# Designing an antibody against WhiA

The target is the putative sporulation transcription regulator WhiA from Actinomycetes: MQRALEILGDDVPDHLRVAGDLRMAHKQASLEELGALAQPPMTKDAVAGRIRRLLAMADKRAGELGVPDTEAVISADLLDD

The starting antibody Fv, numbered sequentially along each chain, is: VH: QVQLVQSGAEVKKPGSSVKVSCKASGGILSRLVISWVRQAPGQGLEWMGWIISSLDKTNYAQKFQGRVIITADESSNTAYMELNSLKSEDTAVYYCAKLKRDYDSDEPSTFQMILDIWGQGTMVTVSS VL: DIVLTQTPLSLPVSLGDQASISCRSSQSLLDSDGDNALHWYLQKPGQSPKLLIYKASNRESGVPDRFSGSGSGTDFTLKISRVEAEDLGVYFCSQSISWSSITFGAGTKLELK

Predicted starting complex, target first:
Amino acid sequence: MQRALEILGDDVPDHLRVAGDLRMAHKQASLEELGALAQPPMTKDAVAGRIRRLLAMADKRAGELGVPDTEAVISADLLDD
Amino acid sequence: QVQLVQSGAEVKKPGSSVKVSCKASGGILSRLVISWVRQAPGQGLEWMGWIISSLDKTNYAQKFQGRVIITADESSNTAYMELNSLKSEDTAVYYCAKLKRDYDSDEPSTFQMILDIWGQGTMVTVSS
Amino acid sequence: DIVLTQTPLSLPVSLGDQASISCRSSQSLLDSDGDNALHWYLQKPGQSPKLLIYKASNRESGVPDRFSGSGSGTDFTLKISRVEAEDLGVYFCSQSISWSSITFGAGTKLELK
């Protein structure tokens, strides 16, 4: 997640940035716990969707820049439906 | 809104160096992409390079490769452009400018160097 | 390097005239998303350049609707439906299809007859 925010900077939709910042503040939280911590609260599926889109945007940008991508390990929490 | 405030005009001799500063206010430099563009008197615009300080990544126009150094100091929220081995043809106004935020939706988009906020410019005069 | 050729280099007008400025690219500026990597700037006398149009046809916030951009691939046009005094200055097109080679057209000076 930190790498994604470094790649995108301010060039990302605010609601996706908020989701990324929330994951950074609670690195060990489950997606359900993250959803509960959001303001306003959201479902785990909504949080997972925002995180997935943020990582996808960062990876496209990284490919264009020729820099290492997010190296994101898709955790069981990101796949938790 | 972000504002870019540049250092004052400079008069330099051939063979010397100049370092122009560009301070961001109303924003966080490590979240910005900063380009440097110059304009000789009565001439067009010439891109010199850019920096993404969060990635420690710079890219220079081939014409300036080896003479230009673009840096950032996140603690002072300031970017710098240093041009070495100055010649009279380096007499120009030097601008810093920031990349436009280009997301209107959640869909990934191709990165474009669109410069929406420009500094006021710094006149550098190189004379013997 | 991608060369941008602007025509005309000087455009004398009367206030209220329609103005049209051309920018031609030596290579296609269509990116992989189908967007054109061509942008228009206005530099008024004694001022920094100001973004007018990005990605060929999108007006920047605060730019009046009398400005419009069109074109695709290699041929692009900036139009001003009715020239006002505040529109006088030099218009530059810029391309950013490549991160390593950003270039500008030579400029078109919009000036009173």
């Amino acid at each position: 997640m930190q790498r994604a925010l470094e790649i995108l900077g301010d060039d990302v939709p605010d609601h996706l940035r908020v989701a990324g910042d929330l994951r950074m503040a609670h690195k060990q939280a489950s997606l359900e716990e993250l959803g509960a911590l959001a303001q306003p609260p959201m479902t785990k599926d909504a949080v997972a969707g925002r995180i997935r889109r943020l990582l996808a945007m960062a990876d496209k940008r990284a490919g264009e820049l020729g820099v290492p991508d997010t190296e994101a390990v898709i955790s069981a929490d990101l796949l938790d439906d | 809104q972000v504002q870019l405030v540049q250092s004052g005009a400079e008069v330099k001799k051939p063979g010397s160096s100049v370092k122009v500063s560009c301070k961001a206010s109303g924003g966080i430099l490590s979240r910005l992409v900063i380009s440097w563009v110059r304009q000789a008197p009565g001439q067009g615009l010439e891109w010199m390079g850019w920096i993404i300080s969060s990635l420690d990544k710079t890219n220079y126009a081939q014409k300036f490769q080896g003479r230009v150094i673009i840096t950032a100091d996140e603690s002072s929220n300031t970017a710098y452009m240093e041009l070495n081995s100055l010649k009279s043809e380096d007499t120009a106004v030097y601008y810093c400018a920031k990349l436009k935020r280009d997301y209107d939706s959640d869909e990934p988009s191709t990165f474009q160097m669109i410069l929406d906020i420009w500094g006021q410019g710094t006149m550098v005069t190189v004379s013997s | 390097d991608i060369v941008l050729t602007q025509t005309p280099l000087s455009l004398p007008v009367s206030l209220g005239d329609q103005a049209s400025i051309s920018c031609r690219s030596s290579q296609s500026l269509l990116d992989s998303d189908g967007d054109n990597a061509l942008h228009w700037y206005l530099q008024k006398p004694g001022q920094s350049p100001k973004l007018l149009i990005y990605k060929a046809s999108n007006r920047e916030s605060g730019v009046p609707d009398r400005f419009s951009g069109s074109g695709s691939g290699t041929d692009f046009t900036l139009k001003i439906s009715r020239v006002e005094a505040e529109d006088l200055g030099v218009y530059f097109c810029s391309q950013s299809i490549s991160w390593s080679s950003i270039t500008f057209g030579a400029g078109t000076k919009l000036e009173l007859k």

All structures and outcomes here are computational predictions, not measurements.

## Trial 1. What does heavy-chain D102P/S109N do?

Prediction: Binding is essentially unchanged, so the starting design remains the current lead. In CDR-H3, proline gives up the backbone hydrogen bond from D102 to target D11 and rests against target D11 and V12 instead, perhaps an even trade. N109, like serine, only grazes the target.

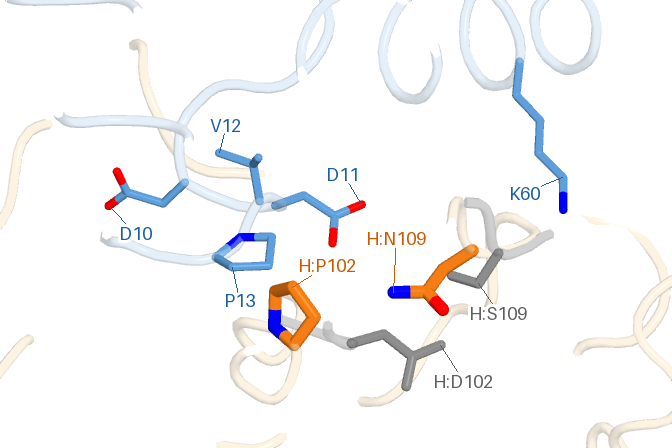
Heavy-chain D102P/S109N near target D11, V12 and K60, with old side chains gray, new ones orange and target residues blue. Here and below, any dashes link polar atoms that lie close in one sampled model; some don't hold up in repeat predictions, and the text doesn't count them.

## Trial 2. How does heavy-chain L99K fare with light-chain W99K?

Prediction: The pair comes out far ahead and becomes the current lead. Heavy-chain L99 had no steady contact, whereas lysine forms a salt bridge with target D11, despite lying near the positive target R61. In CDR-L3, light-chain K99 keeps tryptophan's contact with target L65 and adds packing and a hydrogen bond to the backbone of target E64. Long, positive side chains plausibly suit both acidic spots, though their contributions cannot be separated.

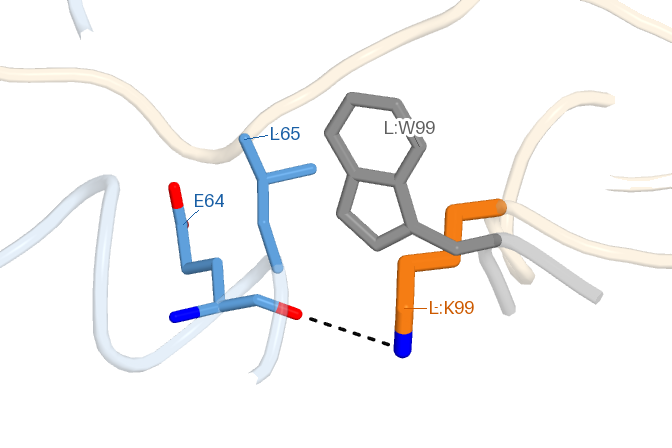
Light-chain W99K beside target E64 and L65.

## Trial 3. What follows from heavy-chain S109W/F111V?

Prediction: The design is predicted to bind much worse, and both edits are dropped. Heavy-chain F111 lay against target R61 and L65, with a backbone hydrogen bond to target E64; the smaller valine hardly reaches that helix. W109 trades serine's backbone hydrogen bond to target K60 for packing on target D11 and M57, which apparently cannot compensate.

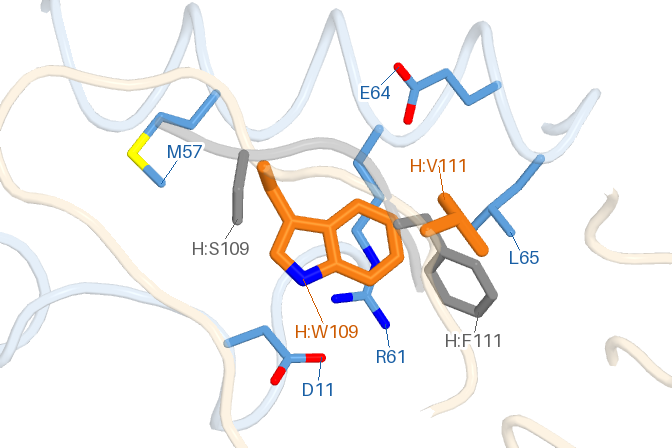
Heavy-chain S109W/F111V near target D11, M57, R61, E64 and L65, with the old binder laid onto the new pose.

## Trial 4. What is the effect of heavy-chain R101K/D106F?

Prediction: The effect is negative, and the current lead stays. Lysine preserves the salt bridge from position 101 to target D14 but loses touch with target D11. Phenylalanine forfeits the hydrogen bond from D106 to target H15 and its salt bridge to target R53. That polar, positive patch probably prefers a carboxylate to a nonpolar ring.

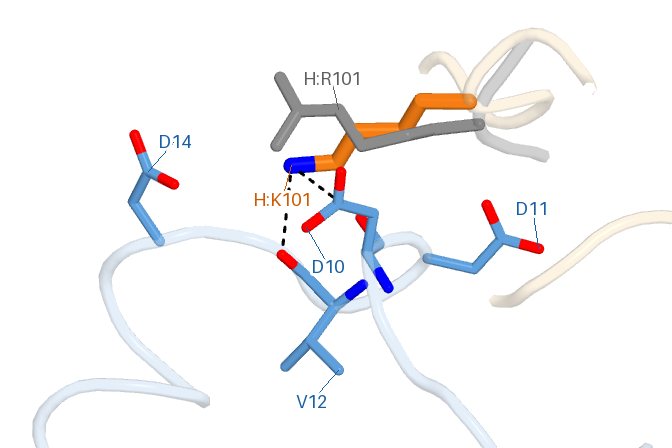
Heavy-chain R101K beside target D10, D11, V12 and D14.

## Trial 5. What happens with heavy-chain R31Y/R101F?

Prediction: These edits sharply diminish binding and are discarded. Both arginines gripped the target's acidic loop, R31 of CDR-H1 through a backbone hydrogen bond to target D10, and R101 through its salt bridge to target D14. The antibody now sits differently, with Y31 on target E6, I7, L65 and V67, and F101 on target R61, E64 and L65. The arginines may together help fix its orientation.

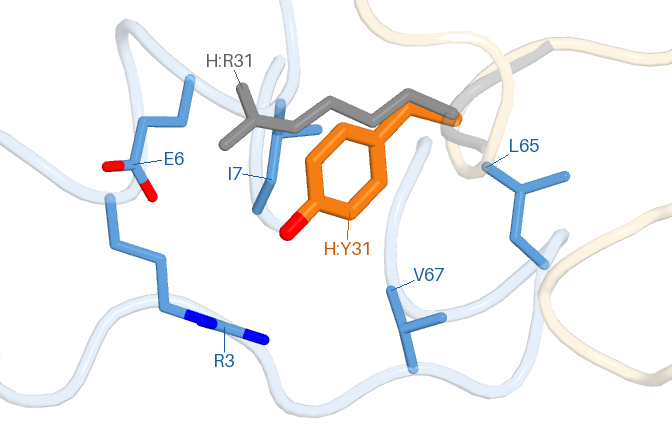
Heavy-chain R31Y near target E6, I7, L65 and V67, with the old binder laid onto the new pose.

## Trial 6. How does heavy-chain L55R/Y103F compare?

Prediction: It falls far behind the current lead, which is kept. In CDR-H2, L55 packed against target E6 and I7. Arginine exchanges that fit for a salt bridge to target E6, while bringing its charge close to target R3, where repulsion may offset the gain. F103 still touches target V12 and P13 but loses tyrosine's packing and backbone hydrogen bond with target D11.

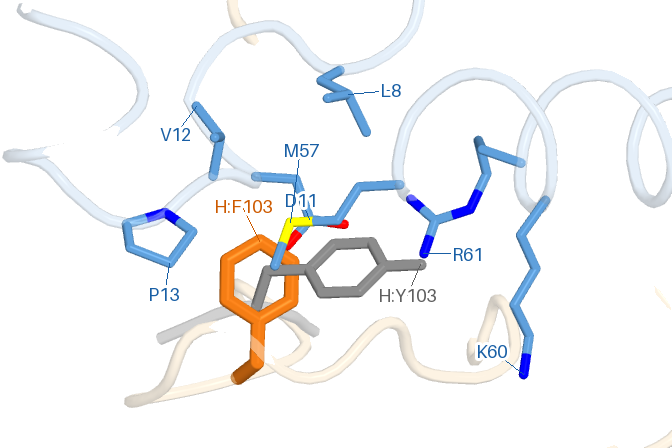
Heavy-chain Y103F near target D11, V12 and P13.

## Trial 7. What does heavy-chain D102E/Y103W change?

Prediction: The design binds about as well as the current lead and is not adopted. E102 keeps the backbone hydrogen bond to target D11, shedding both a like-charge approach to that residue and a salt bridge to target R61, changes that may cancel. W103 covers target D11, V12 and P13 as tyrosine did, but without the backbone hydrogen bond.

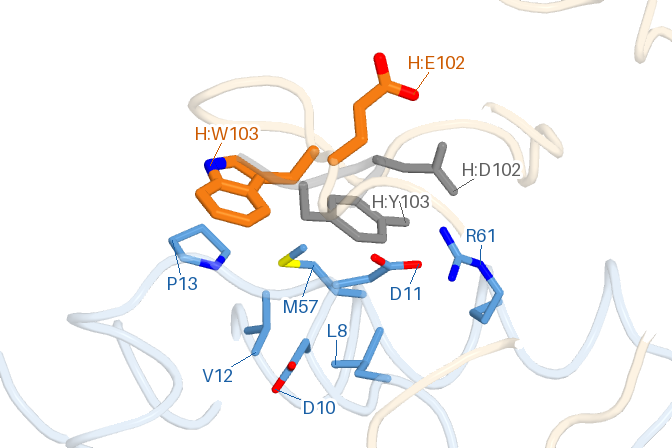
Heavy-chain D102E/Y103W near target D11, V12, P13 and R61.

## Trial 8. What comes of heavy-chain Y103I/S109N?

Prediction: The pair is predicted to boost binding and becomes the current lead. Isoleucine packs on target D11, V12 and P13 without tyrosine's backbone hydrogen bond, suggesting that a compact hydrophobic side chain is enough here. At position 109, the backbone hydrogen bond moves from target K60 to R61. S109N also appeared in the neutral first trial, but with a different partner edit and lead, so neither edit can claim the gain alone.

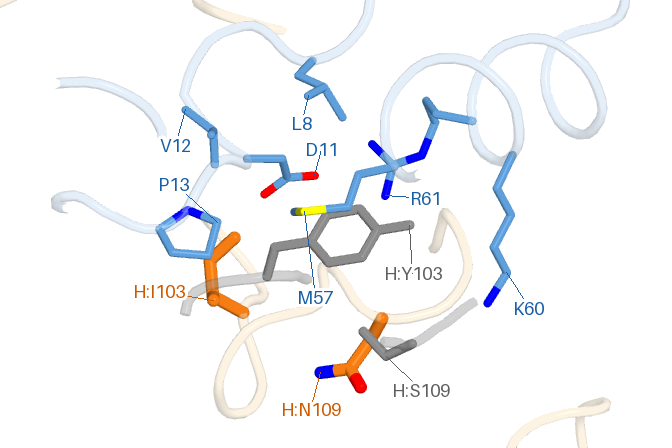
Heavy-chain Y103I/S109N near target D11, V12, P13, K60 and R61.

## Trial 9. How does heavy-chain L32I/V33T/D102N perform?

Prediction: The effect is positive, and all three edits join the current lead. In CDR-H1, position 32 still only brushes target D10, and position 33 still has no steady contact. N102 retains the backbone hydrogen bond to target D11 while removing a negative charge beside this acidic loop, which may help. Elsewhere, heavy-chain W50 and D106 gain packing on target L65 and L16, respectively, but other contacts fade, leaving the cause uncertain.

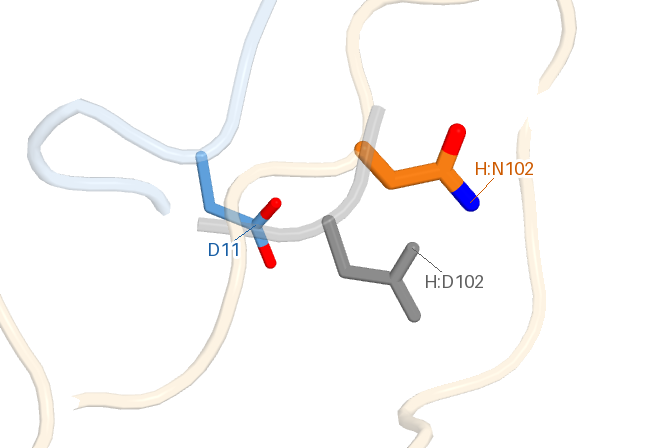
Heavy-chain D102N beside target D11.

## Trial 10. What does heavy-chain R101K/N109F/T110W do?

Prediction: Binding is much worse, so the current lead stands. K101 keeps the salt bridge to target D14 but lacks arginine's hydrogen bonds to the backbone of target D10 and V12, so charge alone seems insufficient. The aromatic replacements lose the hydrogen bonds from N109 to target R61 and from T110 to target K60, though W110 does lean on target R61. Heavy-chain D106 also loses its hold on target H15 and L16.

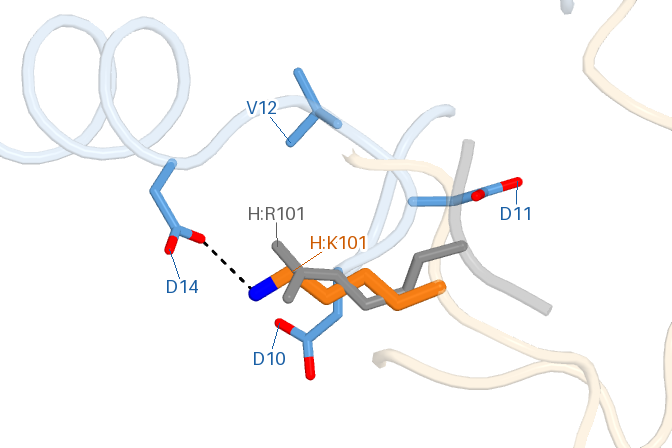
Heavy-chain R101K beside target D10, V12 and D14.

## Trial 11. What is the result of heavy-chain R31L/I103L/N109Q?

Prediction: The variant comes out behind and is set aside. L31 keeps the backbone hydrogen bond to target D10 and gives up both packing and like-charge proximity with target R17. L103 scarcely reaches target V12 and P13, and the longer Q109 loses the hydrogen bond to target R61. Both are conservative swaps, suggesting that shape matters alongside chemistry in CDR-H3.

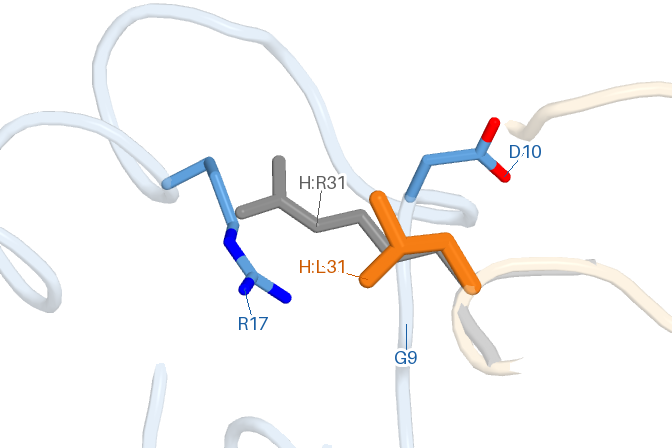
Heavy-chain R31L beside target G9, D10 and R17.

## Trial 12. What happens with heavy-chain L55N/S105I?

Prediction: The effect is strongly negative, and neither edit is kept. L55 had packed on target E6 and I7, while S105 only skimmed target P13 and M57. Losing a hydrophobic side chain at 55 could contribute, as it could with L55R. However, the variant has no reliably predicted binding arrangement, so its contacts cannot explain the result.

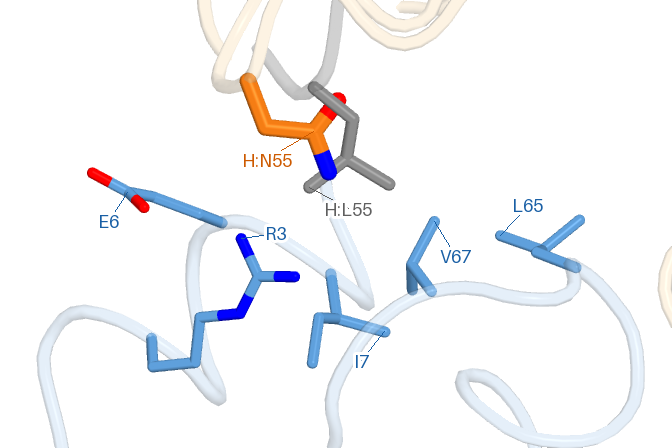
Heavy-chain L55N with target E6 and I7.

## Trial 13. How does heavy-chain I32Y/R101Q fare?

Prediction: It is predicted to bind worse, leaving the current lead in place. Y32 packs on target D10, which isoleucine hardly touched, and heavy-chain K98 gains a salt bridge to the same residue. Neutral Q101 still hydrogen-bonds to the backbone of target D10 but loses the bond to target V12 and the salt bridge to target D14. Those losses, along with a looser hold by heavy-chain D106, may outweigh the gains.

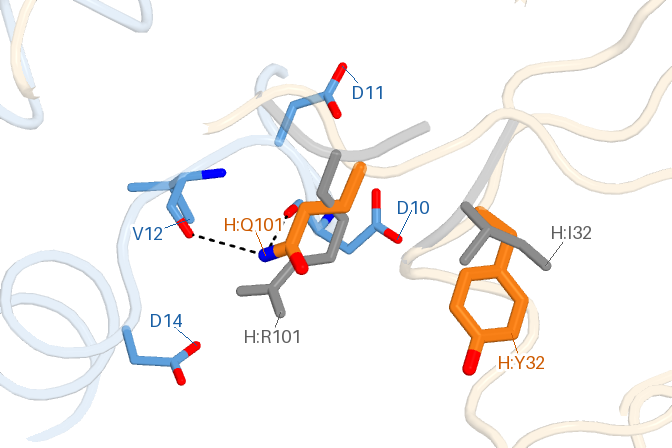
Heavy-chain I32Y/R101Q near target D10, V12 and D14.

## Trial 14. What follows from heavy-chain I32T/N109Y?

Prediction: The pair diminishes binding and is not carried forward. T32 remains at the fringe of target D10. Y109 abandons asparagine's hydrogen bond to target R61, instead packing on target D11 and M57 and bonding to the D11 backbone. As with tryptophan at this position, new contacts bring no overall gain, perhaps because a large ring fits awkwardly.

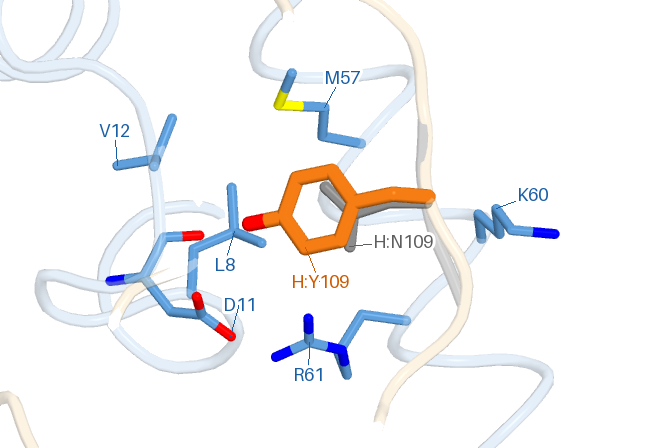
Heavy-chain N109Y near target D11, M57 and R61.

## Trial 15. What is the effect of heavy-chain R101N/T110W?

Prediction: The design trails the current lead, so both edits are dropped. The short N101 touches target D10 and D11 but loses arginine's salt bridge and its hydrogen bonds to the target backbone. W110 replaces the hydrogen bond to target K60 with broad packing on target L8, D11, M57 and R61. Extra surface contact appears not to repay the lost polar interactions.

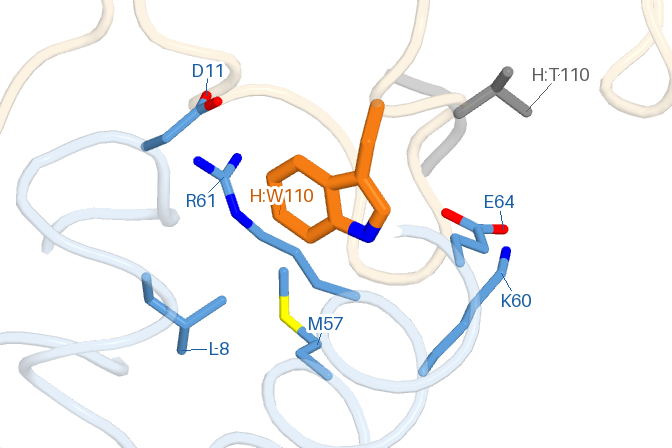
Heavy-chain T110W near target L8, D11, M57, K60 and R61, with the old binder laid onto the new pose.

## Trial 16. How does heavy-chain T33V/N109G/F111Y compare?

Prediction: It binds much worse, and the current lead is retained. V33 makes no steady contact, and Y111 reproduces phenylalanine's contacts. G109 swaps the hydrogen bond to target R61 for a backbone bond to target K60, while heavy-chain R31 and D106 lose some packing. Glycine may loosen CDR-H3, but the contacts do not clearly account for so large a drop.

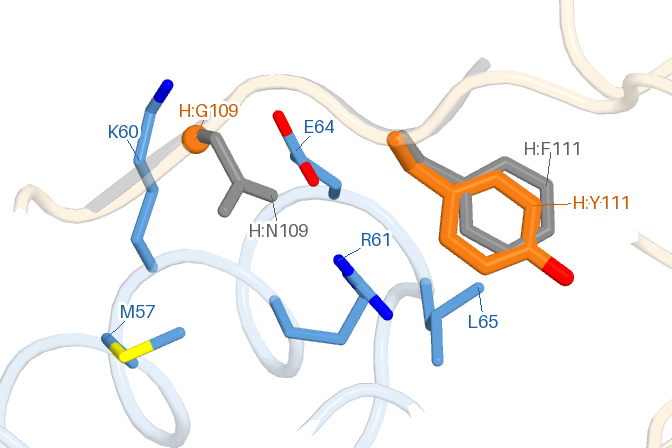
Heavy-chain N109G/F111Y near target K60, R61, E64 and L65.

## Which design comes out on top?

The design from trial 9 is the best overall, carrying heavy-chain L32I/V33T/L99K/D102N/Y103I/S109N and light-chain W99K. It is predicted to bind far better than the start, with a confidently modelled interface.

Its sequence is: VH: QVQLVQSGAEVKKPGSSVKVSCKASGGILSRITISWVRQAPGQGLEWMGWIISSLDKTNYAQKFQGRVIITADESSNTAYMELNSLKSEDTAVYYCAKKKRNIDSDEPNTFQMILDIWGQGTMVTVSS VL: DIVLTQTPLSLPVSLGDQASISCRSSQSLLDSDGDNALHWYLQKPGQSPKLLIYKASNRESGVPDRFSGSGSGTDFTLKISRVEAEDLGVYFCSQSISKSSITFGAGTKLELK

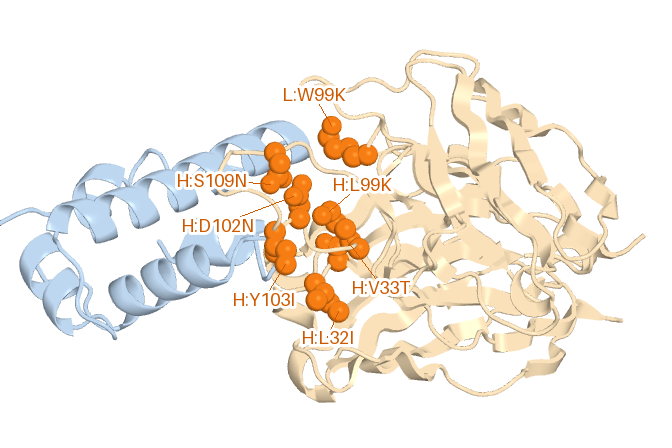
The final complex, with the target pale blue, the binder pale orange and side chains that differ from the start as orange spheres.

## What does this target want from a binder?

Since edits came in groups, preferences at single positions are inferences. Along the target's acidic loop, the predictions favor positive side chains: heavy-chain K99 for target D11, and heavy-chain R101 for target D14 and the nearby backbone. Heavy-chain R31 and neutral N102 hold the same loop through backbone hydrogen bonds, while compact I103 covers target V12 and P13.

Against the target's helices, they favor acidic heavy-chain D106 at target H15 and R53, light-chain D33 at target K60, and small, polar heavy-chain N109 and T110 at target R61 and K60. Hydrophobic heavy-chain L55 covers target I7, and heavy-chain W50, I52 and F111 gather around target L65, with light-chain K99 reaching the backbone of target E64.

The predictions argue against replacing heavy-chain R101, even with lysine, and against aromatic rings at heavy-chain 106, 109 or 110, polar or charged residues at 55, and a smaller side chain at 111.